User: The target is a UPF0033 domain-containing protein from a SAR202 cluster bacterium, and the binder is an antibody Fv.

Target: MELDVRGEICPYPMMKAVDAMKQLKGSDSVVVITDHAPCLDTIPPQAGRFGYTCEIEESGGAEWTIKLIPNGGVS

Starting design: VH: EVQLVQSGGGLVKPGGSLRLSCAASGITFSNYGMSWVRQAPGKGLEWVSVIEGGGSTNYADSVKGRFTISRDNSKNTLYLQMNSLRAEDTAVYYCARHEFSESFGLSLKYWGQGTLVTVSS VL: DIQMTQSPSSLSASVGDRVTITCRASQSSIFGPNWYQQKPGKAPKLLIYAASKLQSGVPSRFSGSGSETEFTLTISSLHPDDFATYYCQQFDVLGRATFGQGTKVEIK

Computed backbone of the complex, before any changes:
């Protein structure tokens, strides 16, 4: 699942990410695309609460991709 | 400083419509979540609707399908369009702005002054 | 949806009394609950956010505590200005707010 939250500020990207993880329940990964640096601090702490790990990639130009991957993986 | 000034209340017959306004000032409006909260005479606070900073909307079951929350960022104004009004919609309606803190606190920090809506024959 | 159950519904107290109001949520939230004060004819005023954080300008006699689904608001020594109705409130992940039923604090 991809969430493009560019232009949004805290806490709304995190709220959308949490909602997605709750709905999917580990059946798929969640990919969050953001241009708001505080997301790098607000989203990762939530991943563990819902059985996900978190990987962050910089996309260039002050954009980041936050990958939320279920523990036990999705291929 | 954030200030929320409300307008648009009044007396309306059942089945009628009314649009409430809430003008925000002092900051960028489009990035903040906004809620409508109502209070029937002698009753507690009841959440009605939210528009999030990202544009997502949600409604209480009691108003879903009848009320529409929206905003016009160029005017820094929040609206509540109320259609098919019922006697039980009679209340003081408040707009409120969300505030987020680093400790994962989300609150209704700023409130409008309230607007009375009376639905009566 | 989070449901908030507040108790007591009302209480009578004297100036100087310690007052405790309890709020229980049907489930936990990623956001801590808030506490509001409301006087007749006025909009609610934020007192406590994130369960225990004191809002700027609120007297230190107000405090919040609790975790997960049980929370309290405490007024350590009641002042004449504190006679009002108090509400707890929580947000879910979709930004929906839920208020407790309110607690009216009256002069004994």

How does it sit?

Reply: All structures and outcomes here are computed from modelled complexes, not measured. Numbering is sequential along each chain; H: and L: mark the heavy and light chains, and target residues have no prefix.

The heavy chain covers a target loop and the adjoining helix. H:Asn31 rests on Ile9, H:Phe100 on Cys10 and Pro11, and H:Leu106 on Pro11. Tyr12 lies against H:Glu52 and hydrogen-bonds to H:His98 and the H:Gly33 backbone, while H:Phe104 reaches Met14 and Thr42. L:Ile30, L:Phe31, L:Val93 and L:Leu94 together cover Pro11, Met14, Met15, Val18 and Asp19.

User: What does the first trial, H:Y32K, do?

Reply: It is predicted to be deleterious. Like the tyrosine, this CDR-H1 lysine only grazes Tyr12, and H:Phe104 gains contact with Gln46, so the contacts don't explain the setback.

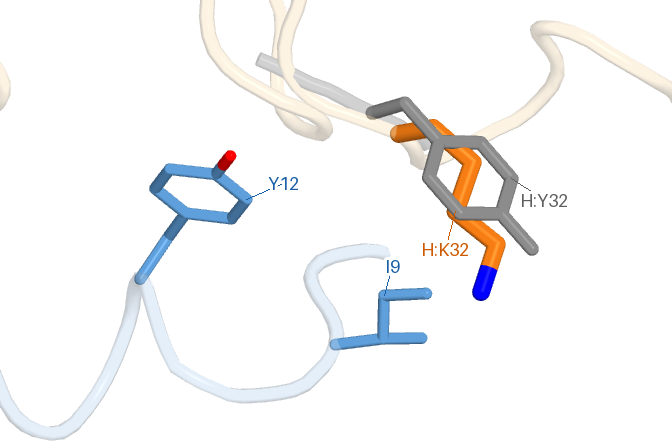
H:Y32K near Ile9 and Tyr12, with the old side chain gray, the new one orange and target residues blue. Only one of the repeated predictions is pictured each time, with dashes for its possible hydrogen bonds; the text follows the consensus of the predictions, so the two can differ.

User: What about H:H98E+H:F104G?

Reply: The pair comes out far behind in the prediction, with no reliable pose. It removes two CDR-H3 rings, the histidine bonded to Tyr12 and the phenylalanine on Met14 and Thr42. Either loss could matter.

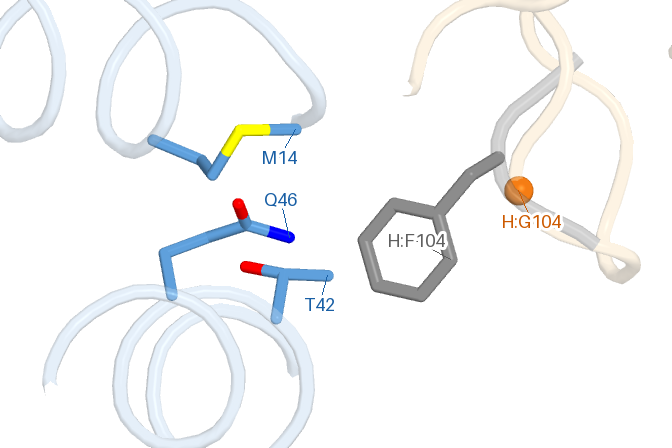
H:F104G near Met14, Thr42 and Gln46, overlaid on the earlier pose.

User: And H:F104G alone?

Reply: It is predicted to bind much more weakly, again without a settled pose. Glycine leaves nothing to cover Met14 and Thr42 and may loosen the loop, so the starting design appears to depend on this ring.

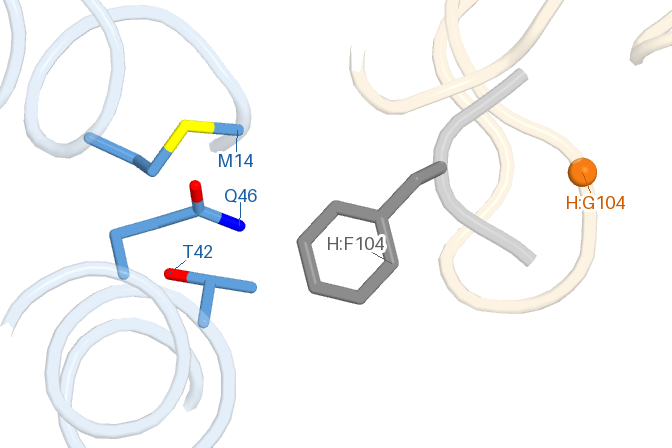
H:F104G on the earlier pose, beside Met14, Thr42 and Gln46.

User: How does H:G53F+H:F100K fare?

Reply: The modelled interaction gets far weaker, and the placement is uncertain. A charge replaces the ring on Cys10 and Pro11, probably a poor match for that nonpolar patch. The bulk added in CDR-H2 near Tyr12 could also contribute.

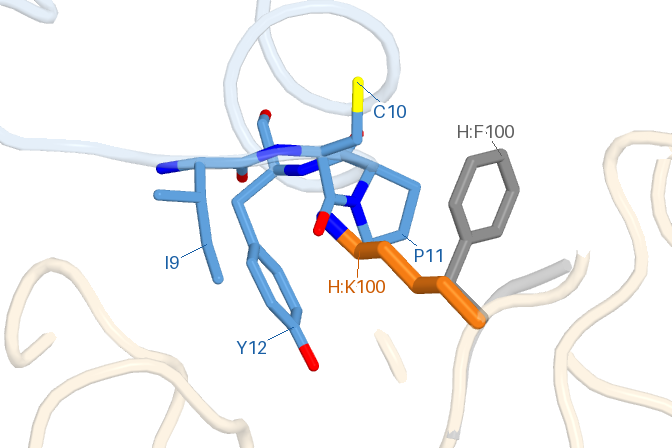
H:F100K near Ile9, Cys10, Pro11 and Tyr12, overlaid on the earlier pose.

User: What happens with H:E52L?

Reply: It is predicted to be beneficial and becomes the best design so far. Glutamate at this CDR-H2 position lay against Tyr12; leucine keeps that contact and adds Met15. A hydrocarbon side chain probably suits the ring and methionine better than a charge does.

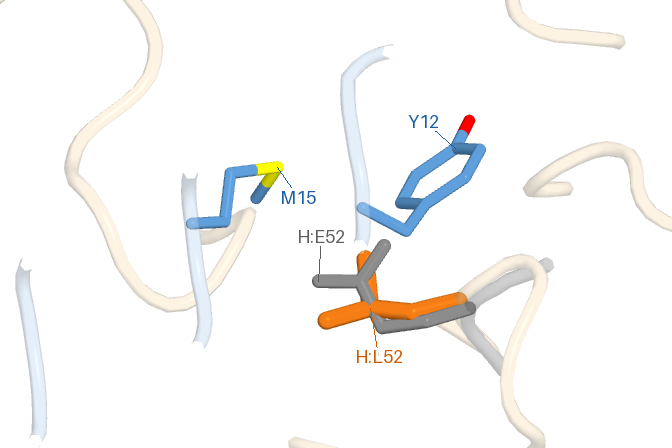
H:E52L beside Tyr12 and Met15.

User: What about H:Y32H+H:L52E+H:S103D?

Reply: This is predicted to be strongly deleterious, with no dependable pose. It undoes the leucine on Tyr12 and Met15, replaces a tyrosine now resting on Ile9, and charges a CDR-H3 position without steady contact. The starting design held a pose with H:Glu52, so the reversal alone seems insufficient to explain this.

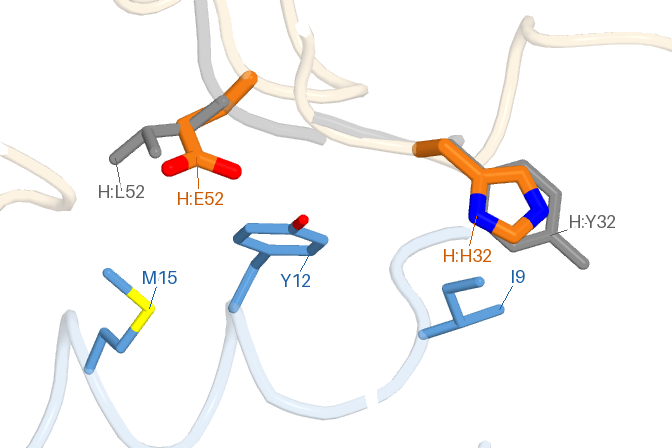
H:L52E and H:Y32H near Ile9, Tyr12 and Met15, overlaid on the earlier pose.

User: And H:S56D+H:L108F?

Reply: The pair comes out ahead in the prediction, and both edits are carried forward. Aspartate could complement Lys16, though it only brushes it, as serine did. Neither residue at H:108 steadily touches the target. H:His98 now also packs against Tyr12, while L:Leu94 eases off Asp19. The benefit may be indirect, and neither edit can be singled out.

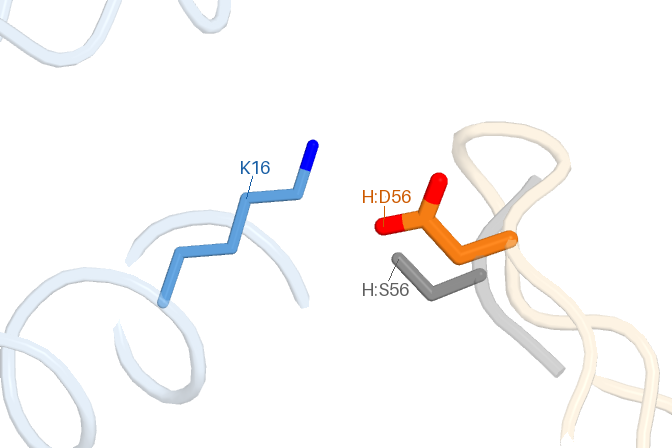
H:S56D near Lys16.

User: What does H:G33Y do?

Reply: The modelled interaction gets much weaker. Glycine bonded to Tyr12 through its own backbone; tyrosine instead presses on Pro11 and Tyr12 and bonds to Tyr12's backbone. Meanwhile H:His98 loses its packing on Tyr12 and H:Phe100 leaves Thr42, suggesting that the bulk displaces its neighbours.

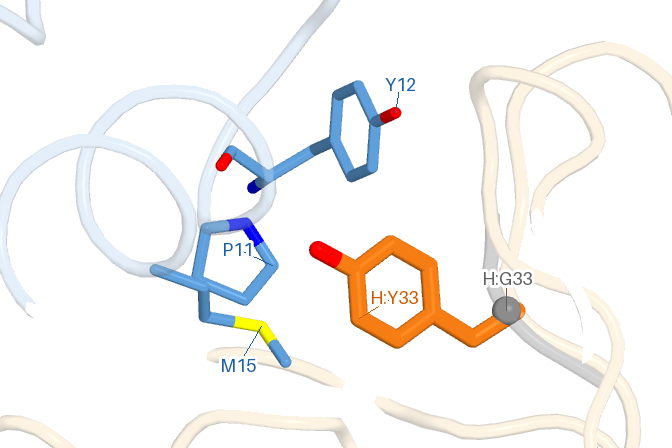
H:G33Y beside Pro11, Tyr12 and Met15.

User: How about H:L106D?

Reply: It is predicted to bind far more weakly, and no convincing pose emerges. This CDR-H3 leucine rested on Pro11, whose nonpolar ring probably offers nothing to offset burying a carboxylate.

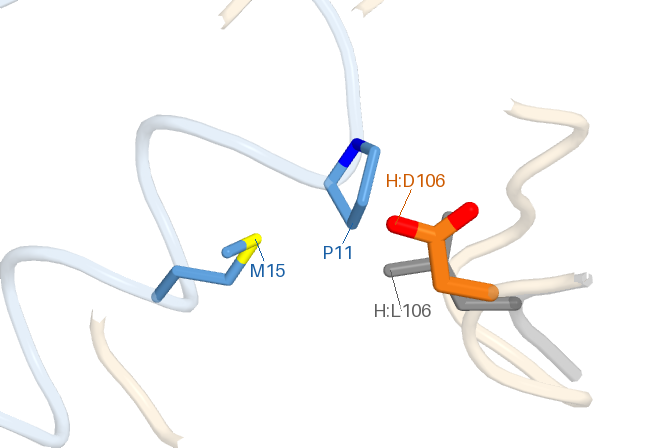
H:L106D near Pro11 and Met15, overlaid on the earlier pose.

User: What comes of H:F104G+H:K109G+L:L94K?

Reply: The combination is predicted to be roughly neutral and isn't kept. H:Phe104's contacts with Met14, Thr42 and Pro45 vanish, as does H:Phe100's with Thr42; H:109 has no steady contact either way. In CDR-L3, lysine forms a salt bridge with Asp19, which leucine only skimmed. That may compensate, or the edits already kept may make H:Phe104 less necessary.

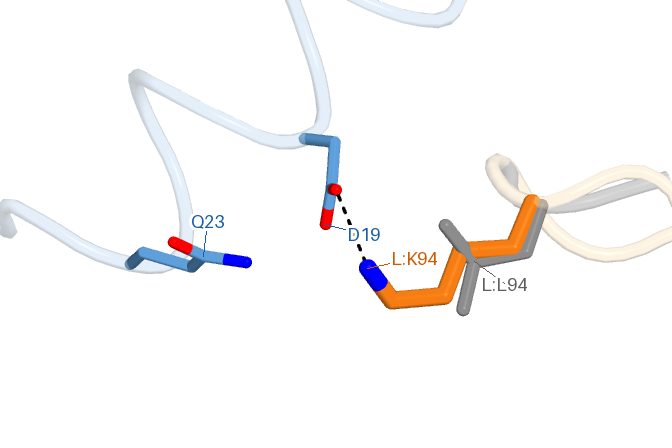
L:L94K near Asp19 and Gln23.

User: And L:S29D+L:I30V+L:F31L?

Reply: These CDR-L1 edits come out behind in the prediction. Aspartate, like serine, only grazes Arg49. Valine keeps isoleucine's contacts with Met14 and Val18 and adds Gln46. Leucine retains Met15 but loses phenylalanine's reach to Pro11 and Met14, a plausible cause, though not an isolated one.

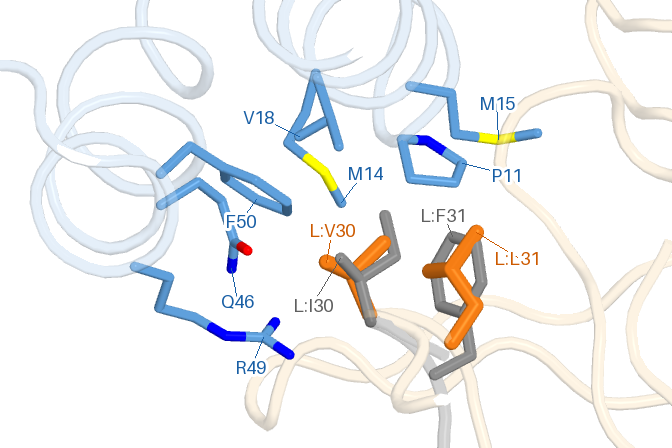
L:I30V and L:F31L among Pro11, Met14, Met15, Val18, Gln46, Arg49 and Phe50.

User: What about H:F100W+H:F104G+L:G32K?

Reply: This variant is predicted to bind more tightly and becomes the best design so far. Tryptophan stays on Cys10 and Pro11 but gives up Thr42. H:104 loses Met14, Thr42 and Pro45, and L:32 has no steady contact before or after. The broader ring may cover the loop better, but the contacts don't clearly explain the gain or assign credit.

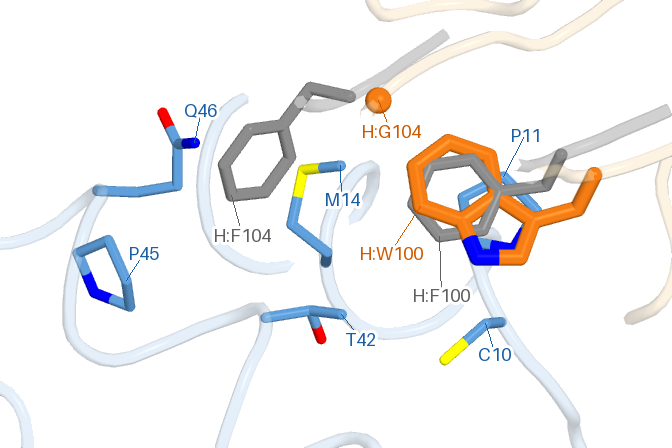
H:F100W and H:F104G near Cys10, Pro11, Met14, Thr42, Pro45 and Gln46.

User: How does H:G54N do?

Reply: It is predicted to be deleterious. Asparagine packs against Glu8, which glycine hardly reached, so added contact doesn't explain the result. This CDR-H2 position may favor glycine's backbone freedom.

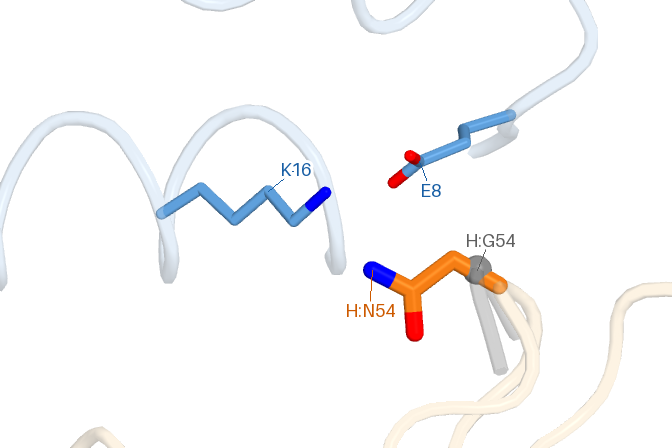
H:G54N near Glu8 and Lys16.

User: And H:G53D+H:G54Y+H:L106P?

Reply: The modelled interaction gets far weaker, with no trustworthy pose. The glycines near Tyr12 and Glu8 give way to a charge and a ring, and proline replaces the leucine on Pro11. Either loop could be distorted.

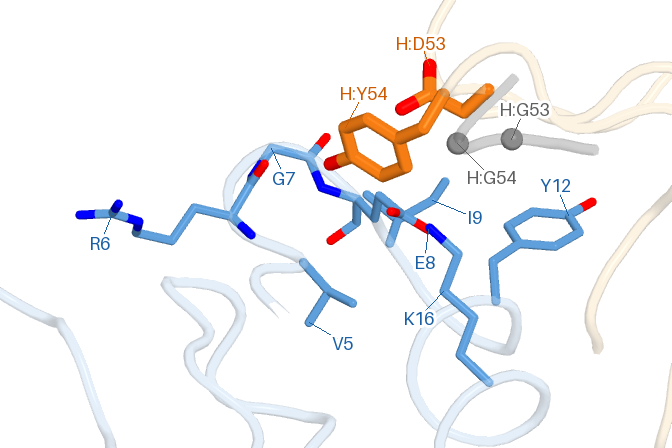
H:G54Y and H:G53D near Val5 through Ile9, Tyr12 and Lys16, overlaid on the earlier pose.

User: What happens with H:G33F+H:G54Y+H:H98M?

Reply: It comes out far behind in the prediction. H:Phe33 touches Pro11, Tyr12 and Met15. H:Tyr54 lies on Gly7, Glu8 and Tyr12 and bonds to the Gly7 and Ile9 backbones. H:Asp56 gains a bond to Tyr12, and H:Trp100 reaches Met14. However, Tyr12's hydrogen bonds to H:33 and H:98 disappear, H:Tyr32 leaves Ile9, and H:Leu106 leaves Pro11. The new contacts apparently cannot replace the original arrangement.

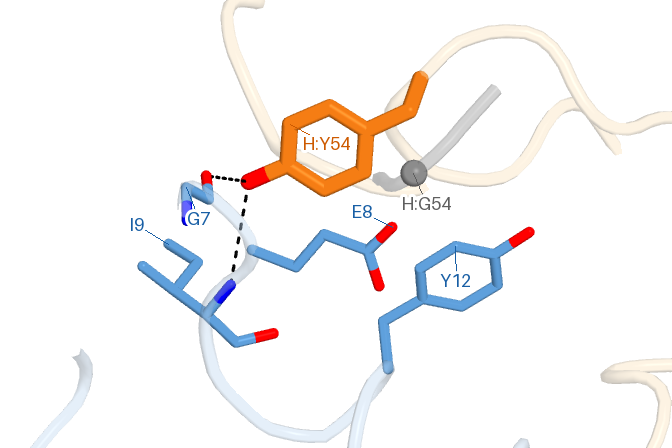
H:G54Y beside Gly7, Glu8, Ile9 and Tyr12.

User: What about H:H98V?

Reply: It is predicted to be strongly deleterious. Histidine both packed on Tyr12 and hydrogen-bonded to it; valine is shorter, cannot form that bond and scarcely reaches it. H:Leu106 gains Met15, but H:Tyr32 loses Ile9 and L:Phe31 loses Pro11, suggesting that the histidine helps position the wider interface.

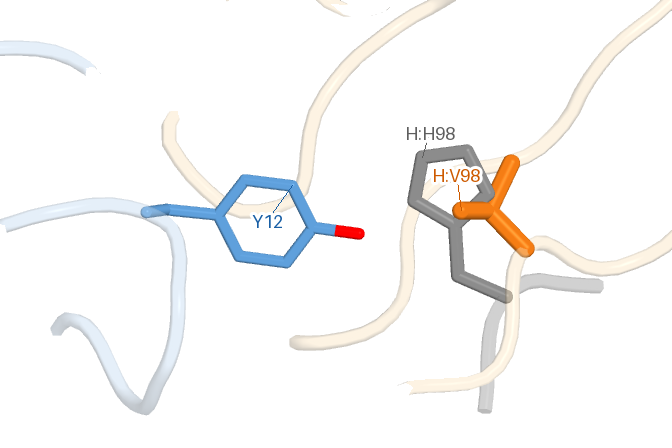
H:H98V beside Tyr12.

User: Which design is best overall?

Reply: The one carrying H:E52L+H:S56D+H:F100W+H:F104G+H:L108F+L:G32K. It comes out far ahead of the start in the prediction, with a confidently modelled interface.

Final design: VH: EVQLVQSGGGLVKPGGSLRLSCAASGITFSNYGMSWVRQAPGKGLEWVSVILGGGDTNYADSVKGRFTISRDNSKNTLYLQMNSLRAEDTAVYYCARHEWSESGGLSFKYWGQGTLVTVSS VL: DIQMTQSPSSLSASVGDRVTITCRASQSSIFKPNWYQQKPGKAPKLLIYAASKLQSGVPSRFSGSGSETEFTLTISSLHPDDFATYYCQQFDVLGRATFGQGTKVEIK

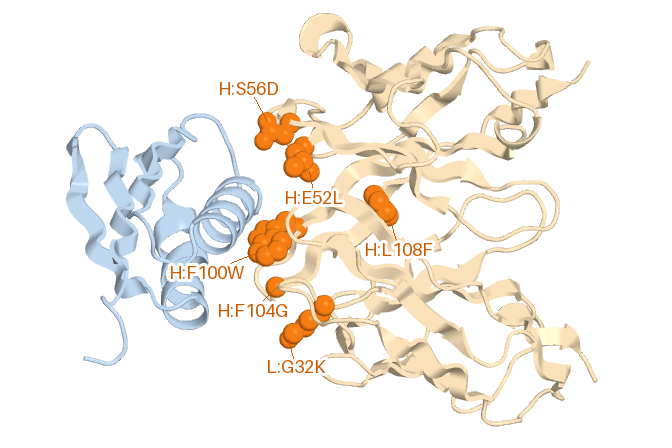
The whole final complex, with the target pale blue, the binder pale orange and side chains that differ from the start as orange spheres.

User: What does this target want from a binder?

Reply: The predictions favor a close fit around Pro11 and Tyr12: glycine at H:33 and histidine at H:98 for hydrogen bonds, leucine at H:52 to span Tyr12 and Met15, and leucine at H:106 on Pro11. They also support aromatic rings at H:32 on Ile9, at H:100 on Cys10 and Pro11, and at L:31 on Pro11, Met14 and Met15, though the latter two were never edited alone. Nonpolar L:Ile30 and L:Val93 cover the helix around Val18. H:Phe104 matters at the start but is dispensable in later combinations.

The predictions argue against charges on the Pro11 patch, bulk at H:33, replacing the glycine at H:54, and trading Tyr12's original hydrogen bonds for extra packing.